A binder for this acylphosphatase from Planctomycetota faced a chemically mixed site. A glycine-rich loop exposed polar backbone, positively charged side chains stood nearby, and aromatic rings offered greasy surface. The problem was to bury that surface while replacing the water that the polar groups would lose.

Target sequence: MIFLPPENEYSAGLPNNAEYIILMAKVNSMTIAKHIVFCGYVQGVGFRFTAKNIAKRYDLKGFVRNLEDGKVEMRLQGEPEDIDDCIEDLKESFTIRKVEIEDADVNTSYEDFGIAF

The starting design was a 93-residue minibinder for which no reliable bound pose was predicted.

Starting sequence: MKIDKKGLTPNERIIADGIEEIYDEAFATYKEHGGKLSLEEVKKGWISIGQDFANYAVFFFLPEEREKAYDKIMKRVREDAEKFVKELEKLKQ

Backbone model:
Amino acid sequence: MIFLPPENEYSAGLPNNAEYIILMAKVNSMTIAKHIVFCGYVQGVGFRFTAKNIAKRYDLKGFVRNLEDGKVEMRLQGEPEDIDDCIEDLKESFTIRKVEIEDADVNTSYEDFGIAF
Amino acid sequence: MKIDKKGLTPNERIIADGIEEIYDEAFATYKEHGGKLSLEEVKKGWISIGQDFANYAVFFFLPEEREKAYDKIMKRVREDAEKFVKELEKLKQ
């Protein structure tokens, strides 16, 4: 049971209890997208191929590529838990000093995961 | 591009599979940009991806074999990048 907000009955336009439960279940089962930037020893160390293998194992869509400043950017689309697990697996495999994560809009044109320039 | 894999050892097959993947990824990226990448950008990108593959792939080899494996992979990567850029050069004329 997903926790319901206590102010539900005072706010016009807020979902009722059934709509809230349906919305929260929909959010938990829906595809989301994240844009990630990895800082650390991440270029020239096999990061992008490792990231591709992990992302494919979790059935995530998107891409990974090197940035000109020595960082690596990555887009992950899929289940929230799989995105988190992919990021944690990479943090366990490489010397990463910082991970910056931002929400992104789902782009249905991503049908697989690949390495980009 | 497809490499003939008949008779390859398991480690040679890892290299061949990676070389094919690098080619496919580089071509897909070039196609995605509508051919707007400069020839130098294509070559740099190819070598960069190849270097990542080499660093990923050498850990499938015994420690004493890793330098030779790295050099073998990078030699092929540089050759393929040069060949691809030359073919792109013909198409841009």

All structures and binding changes here came from a model's predictions, and none was measured. Each trial made one mutation in the binder's parent sequence, meaning the best design up to that point.

## Trial 1: F53->D

Per the model, F53->D probably lowered affinity for the target. It replaced an aromatic ring in the binder's second helix with a small, charged side chain. Neither version had a dependable pose, so no specific contact could explain the decline. The starting design remained the parent sequence.

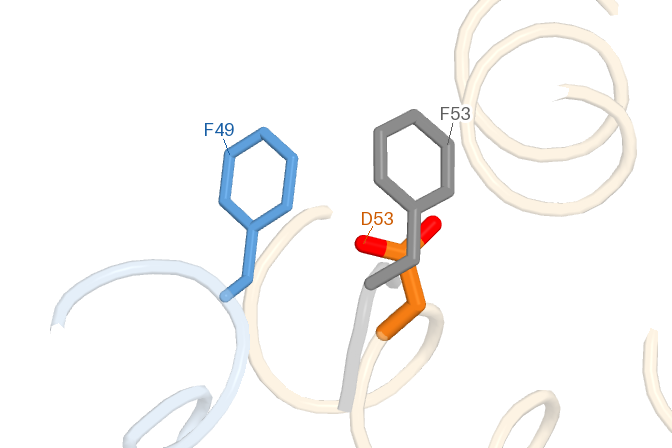
F53->D near target F49, with the old side chain gray, the new one orange and target residues blue. The close-ups each come from a single predicted structure, whose polar contacts are dashed; the text goes by what most predictions agree on, which may be fewer bonds.

## Trial 2: I22->L

Here is what I22->L did to this binder: it lowered predicted affinity. The swap, in the first helix, kept the side chain's size and hydrophobicity but moved its branch point. With the pose uncertain before and after, the cause was unclear. I22 stayed.

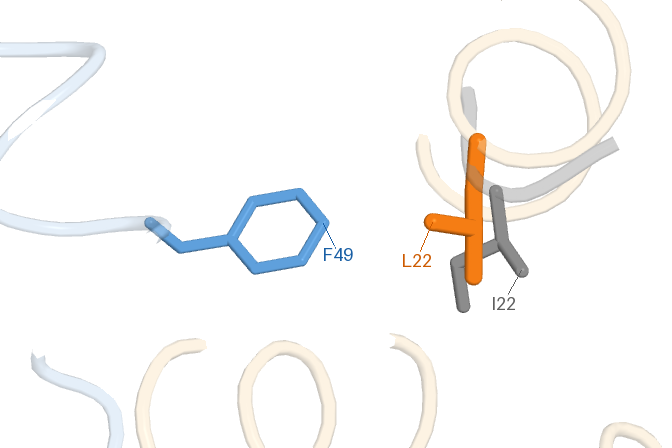
I22->L, shown with target F49.

## Trial 3: N55->V

The N55->V variant was predicted to gain affinity, and it became the parent sequence. Where there had been no settled pose, the binder now docked with V55, in its second helix, against target V45 and G46. A compact hydrophobic group probably suited this loop better than a polar amide, since it could cover the target's valine and lie close to a glycine without needing hydrogen-bond partners.

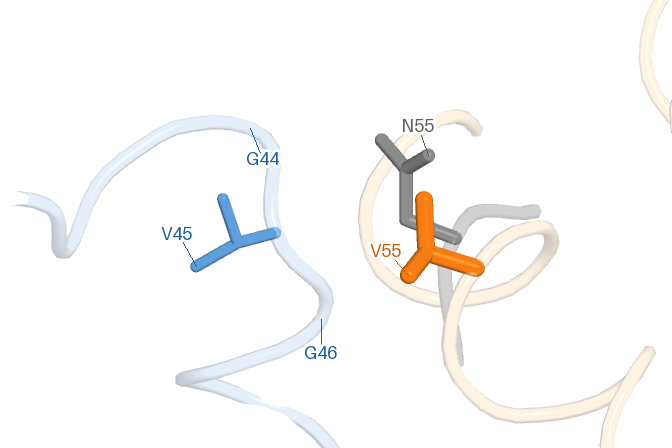
N55->V beside target G44, V45 and G46.

## Trial 4: D52->Y

Carrying D52->Y, the binder was greatly impaired in predicted binding relative to the parent sequence. D52, in the second helix, had hydrogen-bonded to the backbone of target G44, V45, G46 and R48. It also lay against G46 and R48 and formed a salt bridge with that arginine. Tyrosine left the pose undefined, presumably because a bulky, neutral ring could not take the place of a small anion. D52 was kept.

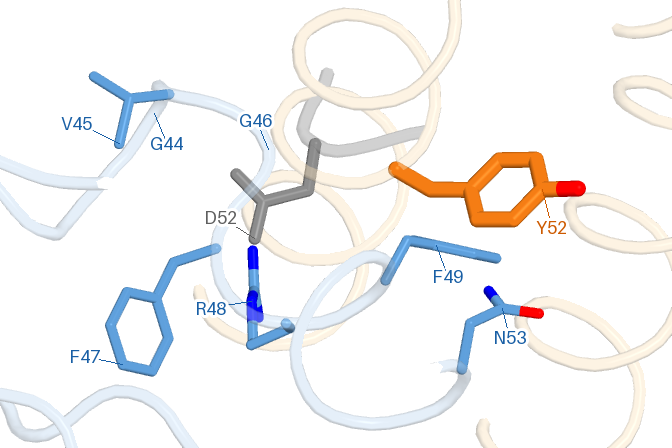
D52->Y laid onto the parent sequence's pose, with target G44 through F49 and N53.

## Trial 5: D52->E

The D52->E variant's modelled grip on the target was far looser than before, and it was discarded. Glutamate preserved the negative charge, yet no reliable pose survived. Its extra methylene probably pushed the carboxylate beyond the spot where aspartate met both the target's loop backbone and R48. Charge alone was evidently not enough.

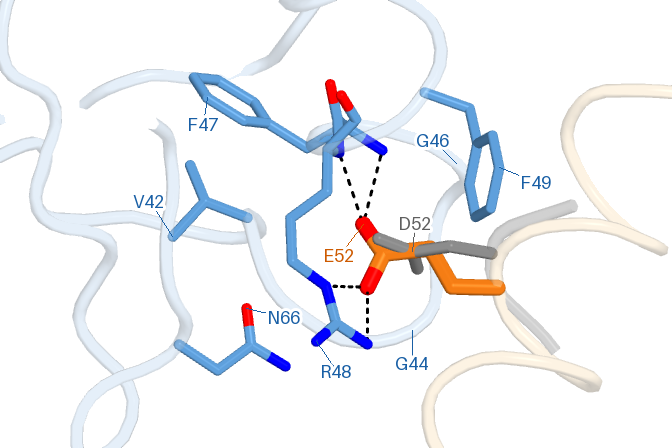
D52->E among target V42, G44, G46, F47, R48, F49 and N66.

## Trial 6: F53->A

Consider F53->A, which badly hurt predicted binding. In the docked parent sequence, binder F53 rested against target F49. Alanine removed the ring, and the model could no longer place the binder with confidence. Together with the earlier aspartate result, this suggested that the position needed a large nonpolar surface. F53 stayed.

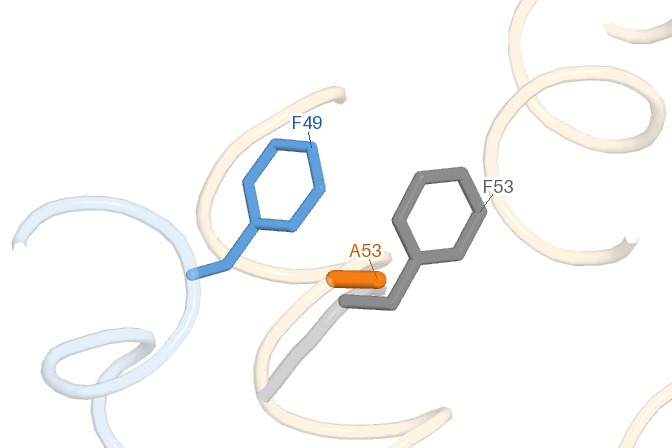
F53->A next to target F49.

## Trial 7: I49->R

According to the model, I49->R probably cut affinity sharply. Binder I49, in the second helix, had nestled among target F49, I115 and F117. With arginine there was no dependable pose. A long, charged side chain was likely a poor fit for this hydrophobic cluster, especially at a site that already carried positive charge. The mutation was dropped.

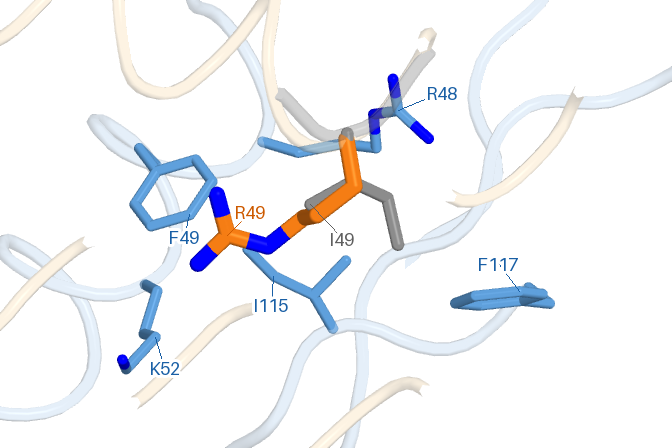
I49->R laid onto the parent sequence's pose, with target R48, F49, K52, I115 and F117.

## Trial 8: S48->P

The effect of S48->P was a large fall in predicted affinity. Binder S48, in the second helix, had hydrogen-bonded to target R48 through both its backbone and its side chain. Proline has no hydroxyl and tends to distort helices, and either feature could explain why the pose became uncertain. Serine was retained.

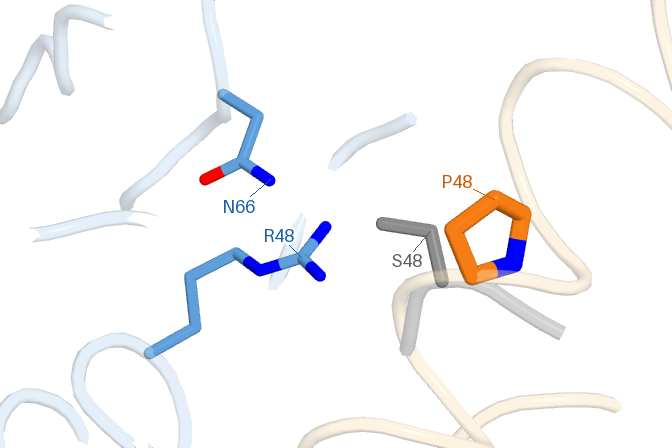
S48->P laid onto the parent sequence's pose, with target R48 and N66.

## Trial 9: I49->W

The I49->W variant was expected to lose much of its affinity and was set aside. Tryptophan kept the position hydrophobic, but isoleucine's fit against target F49, I115 and F117 gave way to an unresolved pose. The broad, rigid indole was probably too large for that space, so shape seemed to matter as well as greasiness.

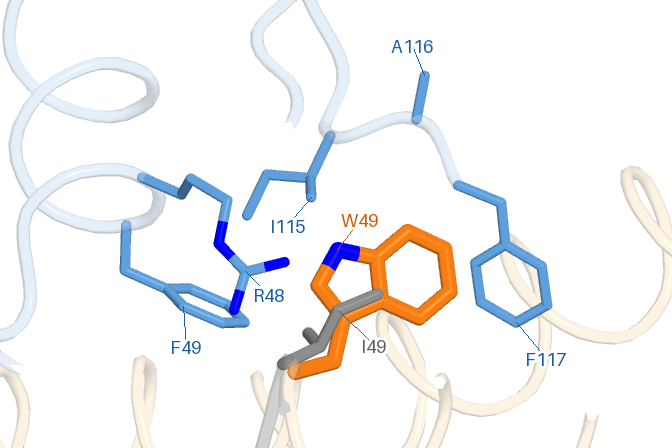
I49->W among target R48, F49, I115, A116 and F117.

## Trial 10: D52->N

With D52->N, the binder was severely impaired in modelled binding and had no trustworthy pose. Asparagine is nearly the size of aspartate, making this a close test of charge. Its neutral amide could not form the salt bridge with target R48, and it put a hydrogen-bond donor where the loop's backbone NH groups probably required an acceptor. The parent sequence was unchanged.

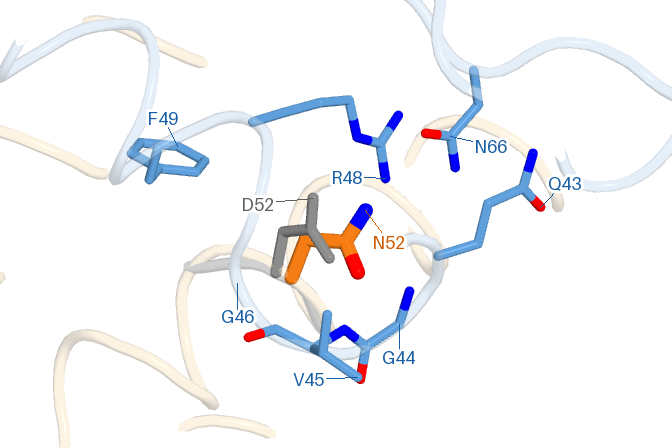
D52->N laid onto the parent sequence's pose, with target Q43, G44, V45, G46, R48, F49 and N66.

## Trial 11: D52->Q

The D52->Q variant's predicted hold on the target was much weaker than before. Glutamine altered both length and charge, and the pose that had included aspartate's backbone bonds and salt bridge was no longer supported. Taken together, the substitutions here implied a need for a side chain both short and anionic. This fits general chemistry, as glycine-rich loops often cradle anions with their backbone. D52 stayed.

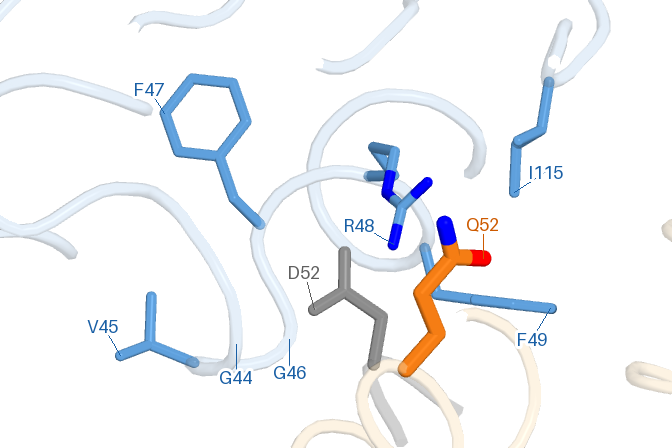
D52->Q laid onto the parent sequence's pose, with target G44 through F49 and I115.

## Trial 12: E21->R

Next came E21->R, which greatly harmed predicted binding. Binder E21, in the first helix, had lain against target K52 and formed a salt bridge with it. Reversing the charge probably turned attraction into repulsion, and the binder's placement became unreliable. Glutamate was kept.

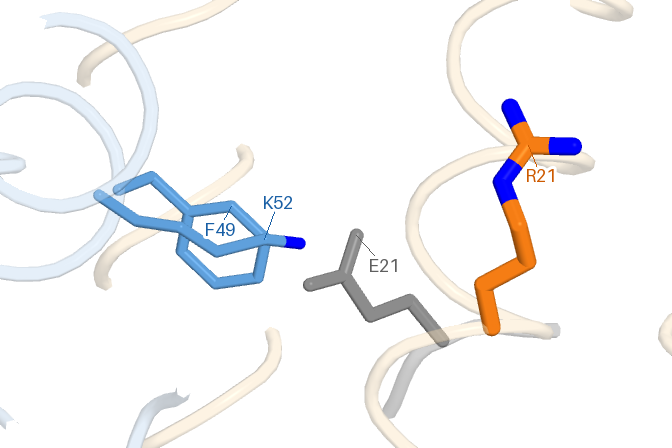
E21->R laid onto the parent sequence's pose, with target F49 and K52.

## Trial 13: E25->L

By the model's estimate, E25->L probably reduced affinity by a wide margin. Binder E25, in the first helix, had only grazed target G114, I115 and F117, yet leucine left no convincing pose. Those faint contacts did not explain so large a loss, though removing a negative charge near target K52 may have contributed. Leucine was not adopted.

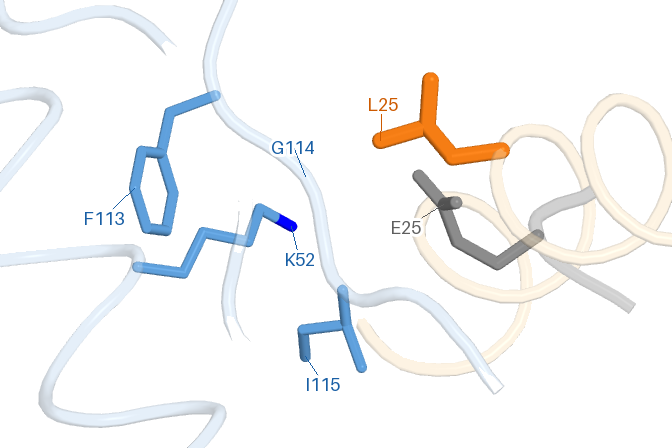
E25->L laid onto the parent sequence's pose, with target K52, F113, G114 and I115.

## Trial 14: I49->E

What I49->E did was lower predicted affinity, though less drastically than arginine or tryptophan had. The pose again became uncertain. A carboxylate was probably costly to bury among target F49, I115 and F117, while the site's positive charge may have softened the penalty. Isoleucine, nonpolar and moderate in size, stayed.

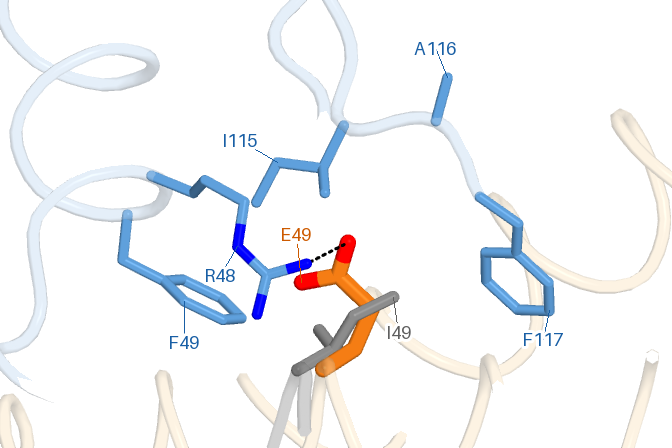
I49->E among target R48, F49, I115, A116 and F117.

## Trial 15: E25->D

The E25->D variant was predicted to gain a great deal of affinity, and it became the parent sequence, with V55 retained. Where glutamate had merely brushed the target, aspartate formed a salt bridge with target K52, settled against G114 and I115, and hydrogen-bonded to the I115 backbone. The shorter side chain apparently held its carboxylate where it could serve both the lysine and the loop. Leucine could have offered neither polar interaction.

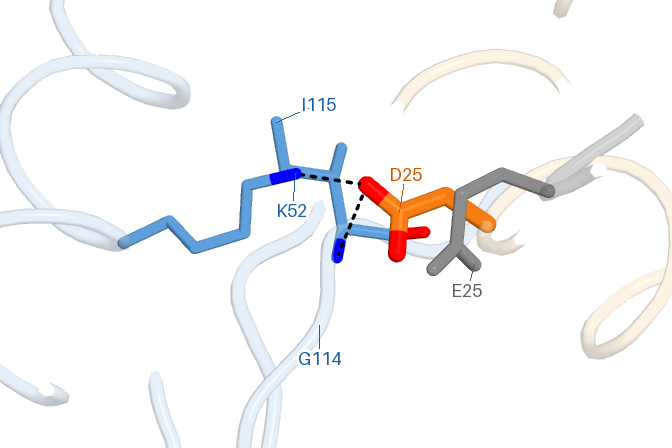
E25->D with target K52, G114 and I115.

## Trial 16: I14->E

Carrying I14->E, the binder was much worse in computed binding than the parent sequence. Neither residue at this first-helix position touched the target consistently, so the contacts gave no explanation. One possibility was that the charge disturbed the binder's own packing. I14 was retained.

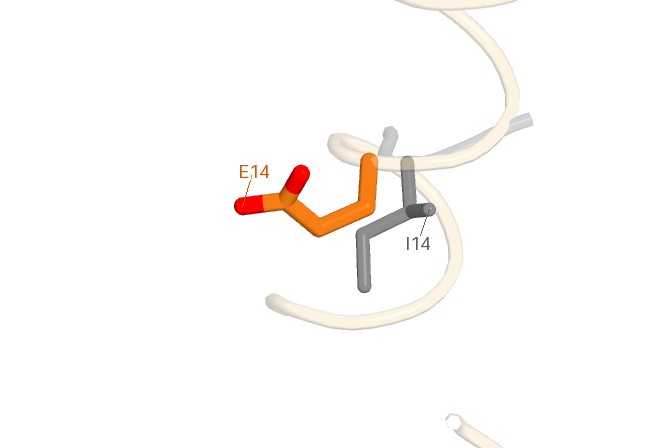
I14->E, with no target residue close enough to be drawn.

## Trial 17: E32->A

The E32->A variant's predicted grip was tighter than before, and it became the parent sequence, keeping V55 and D25. This first-helix position made no lasting target contact with either side chain. Elsewhere, however, binder D52 gained hydrogen bonds to the backbone of target F47 and F49. Alanine favors helices and may have subtly adjusted how the binder sat, though that link remained an inference.

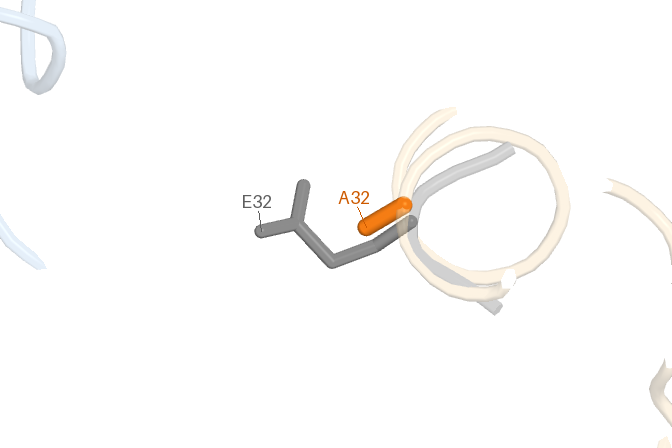
E32->A, with no target residue near enough to be shown.

## Trial 18: T29->D

Turning to T29->D, the mutation hurt predicted binding greatly. Threonine, in the binder's first helix, had leaned on target F117, and aspartate still did. Meanwhile binder D52 lost its bonds to the target's F47 and F49 backbone and gained one to G44. A carboxylate against an aromatic ring was probably unfavorable and may have shifted the binder. T29 stayed.

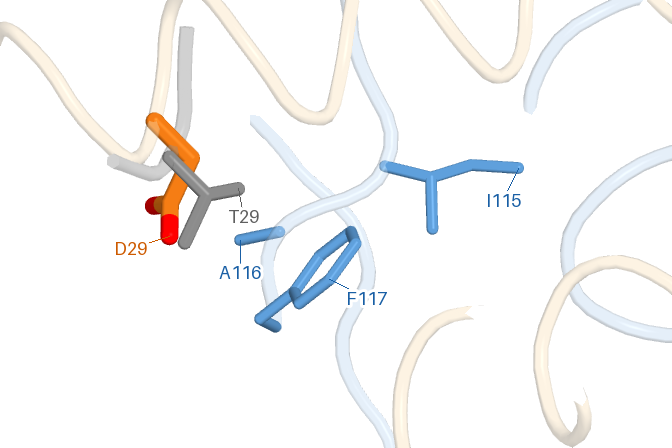
T29->D beside target I115, A116 and F117.

## Trial 19: S48->L

Per the model, S48->L probably lowered affinity steeply, and it was rejected. Leucine kept the backbone hydrogen bond to target R48 but lost the side-chain one. Binder E21 also came away from target F49, binder A26 from target F117, and binder D52 from the target's F47 backbone. Since proline also lacked a hydroxyl, that group likely mattered, and leucine's bulk may have pried the surfaces apart.

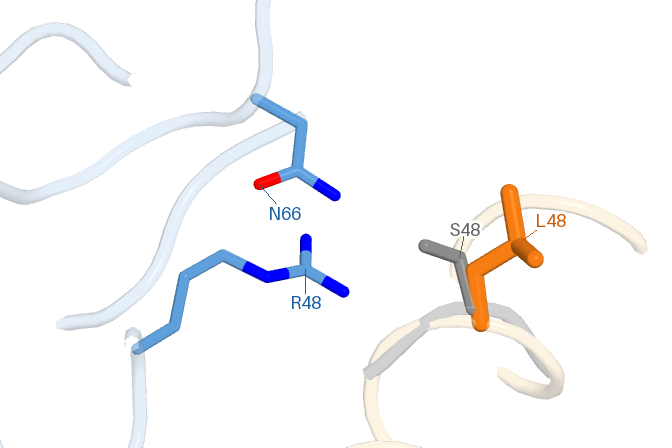
S48->L with target R48 and N66.

## The final design

The best design was the parent sequence from trial 17, carrying N55->V, E25->D and E32->A. Its predicted binding was far better than the starting design's, and its interface was modelled with confidence.

Final sequence: MKIDKKGLTPNERIIADGIEEIYDDAFATYKAHGGKLSLEEVKKGWISIGQDFAVYAVFFFLPEEREKAYDKIMKRVREDAEKFVKELEKLKQ

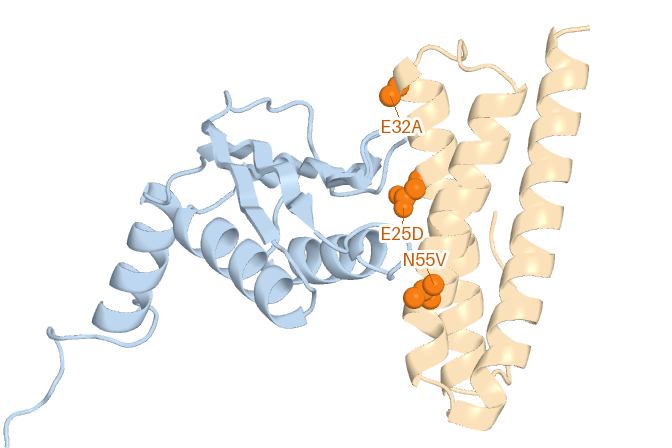
The whole final complex, with the target pale blue, the binder pale orange and side chains that differ from the start as orange spheres.

## What this target wants

The predictions favored well-placed acids around a hydrophobic center. Binder position 52 needed aspartate, which in the final model bonded to the target backbone from G46 through F49 and paired with R48. Small, polar binder S48 also engaged that arginine. Binder E21 and D25 paired with target K52, and position 25 did best with the shorter acid.

For the nonpolar surface, the predictions favored a medium-sized aliphatic residue at binder position 49, among target F49, I115 and F117. They also favored binder F53 and I22 against target F49, and binder V55 against target V45 and G46. Binder A26, T29 and L37 covered target F117, while binder Y56 lay on target F49 and T50 and hydrogen-bonded to target N53, although A26, L37 and Y56 were never varied. Away from the interface, binder I14 and A32 were preferred to glutamate.

The changes to avoid, by these predictions, were lengthening or neutralizing binder D52, removing the F53 ring, and placing charge or great bulk at position 49. Proline or leucine at 48, a positive charge at 21, leucine at 25 and aspartate at 29 were also disfavored. Negative charge appeared to help where the target offered a basic side chain or backbone donor at the right distance.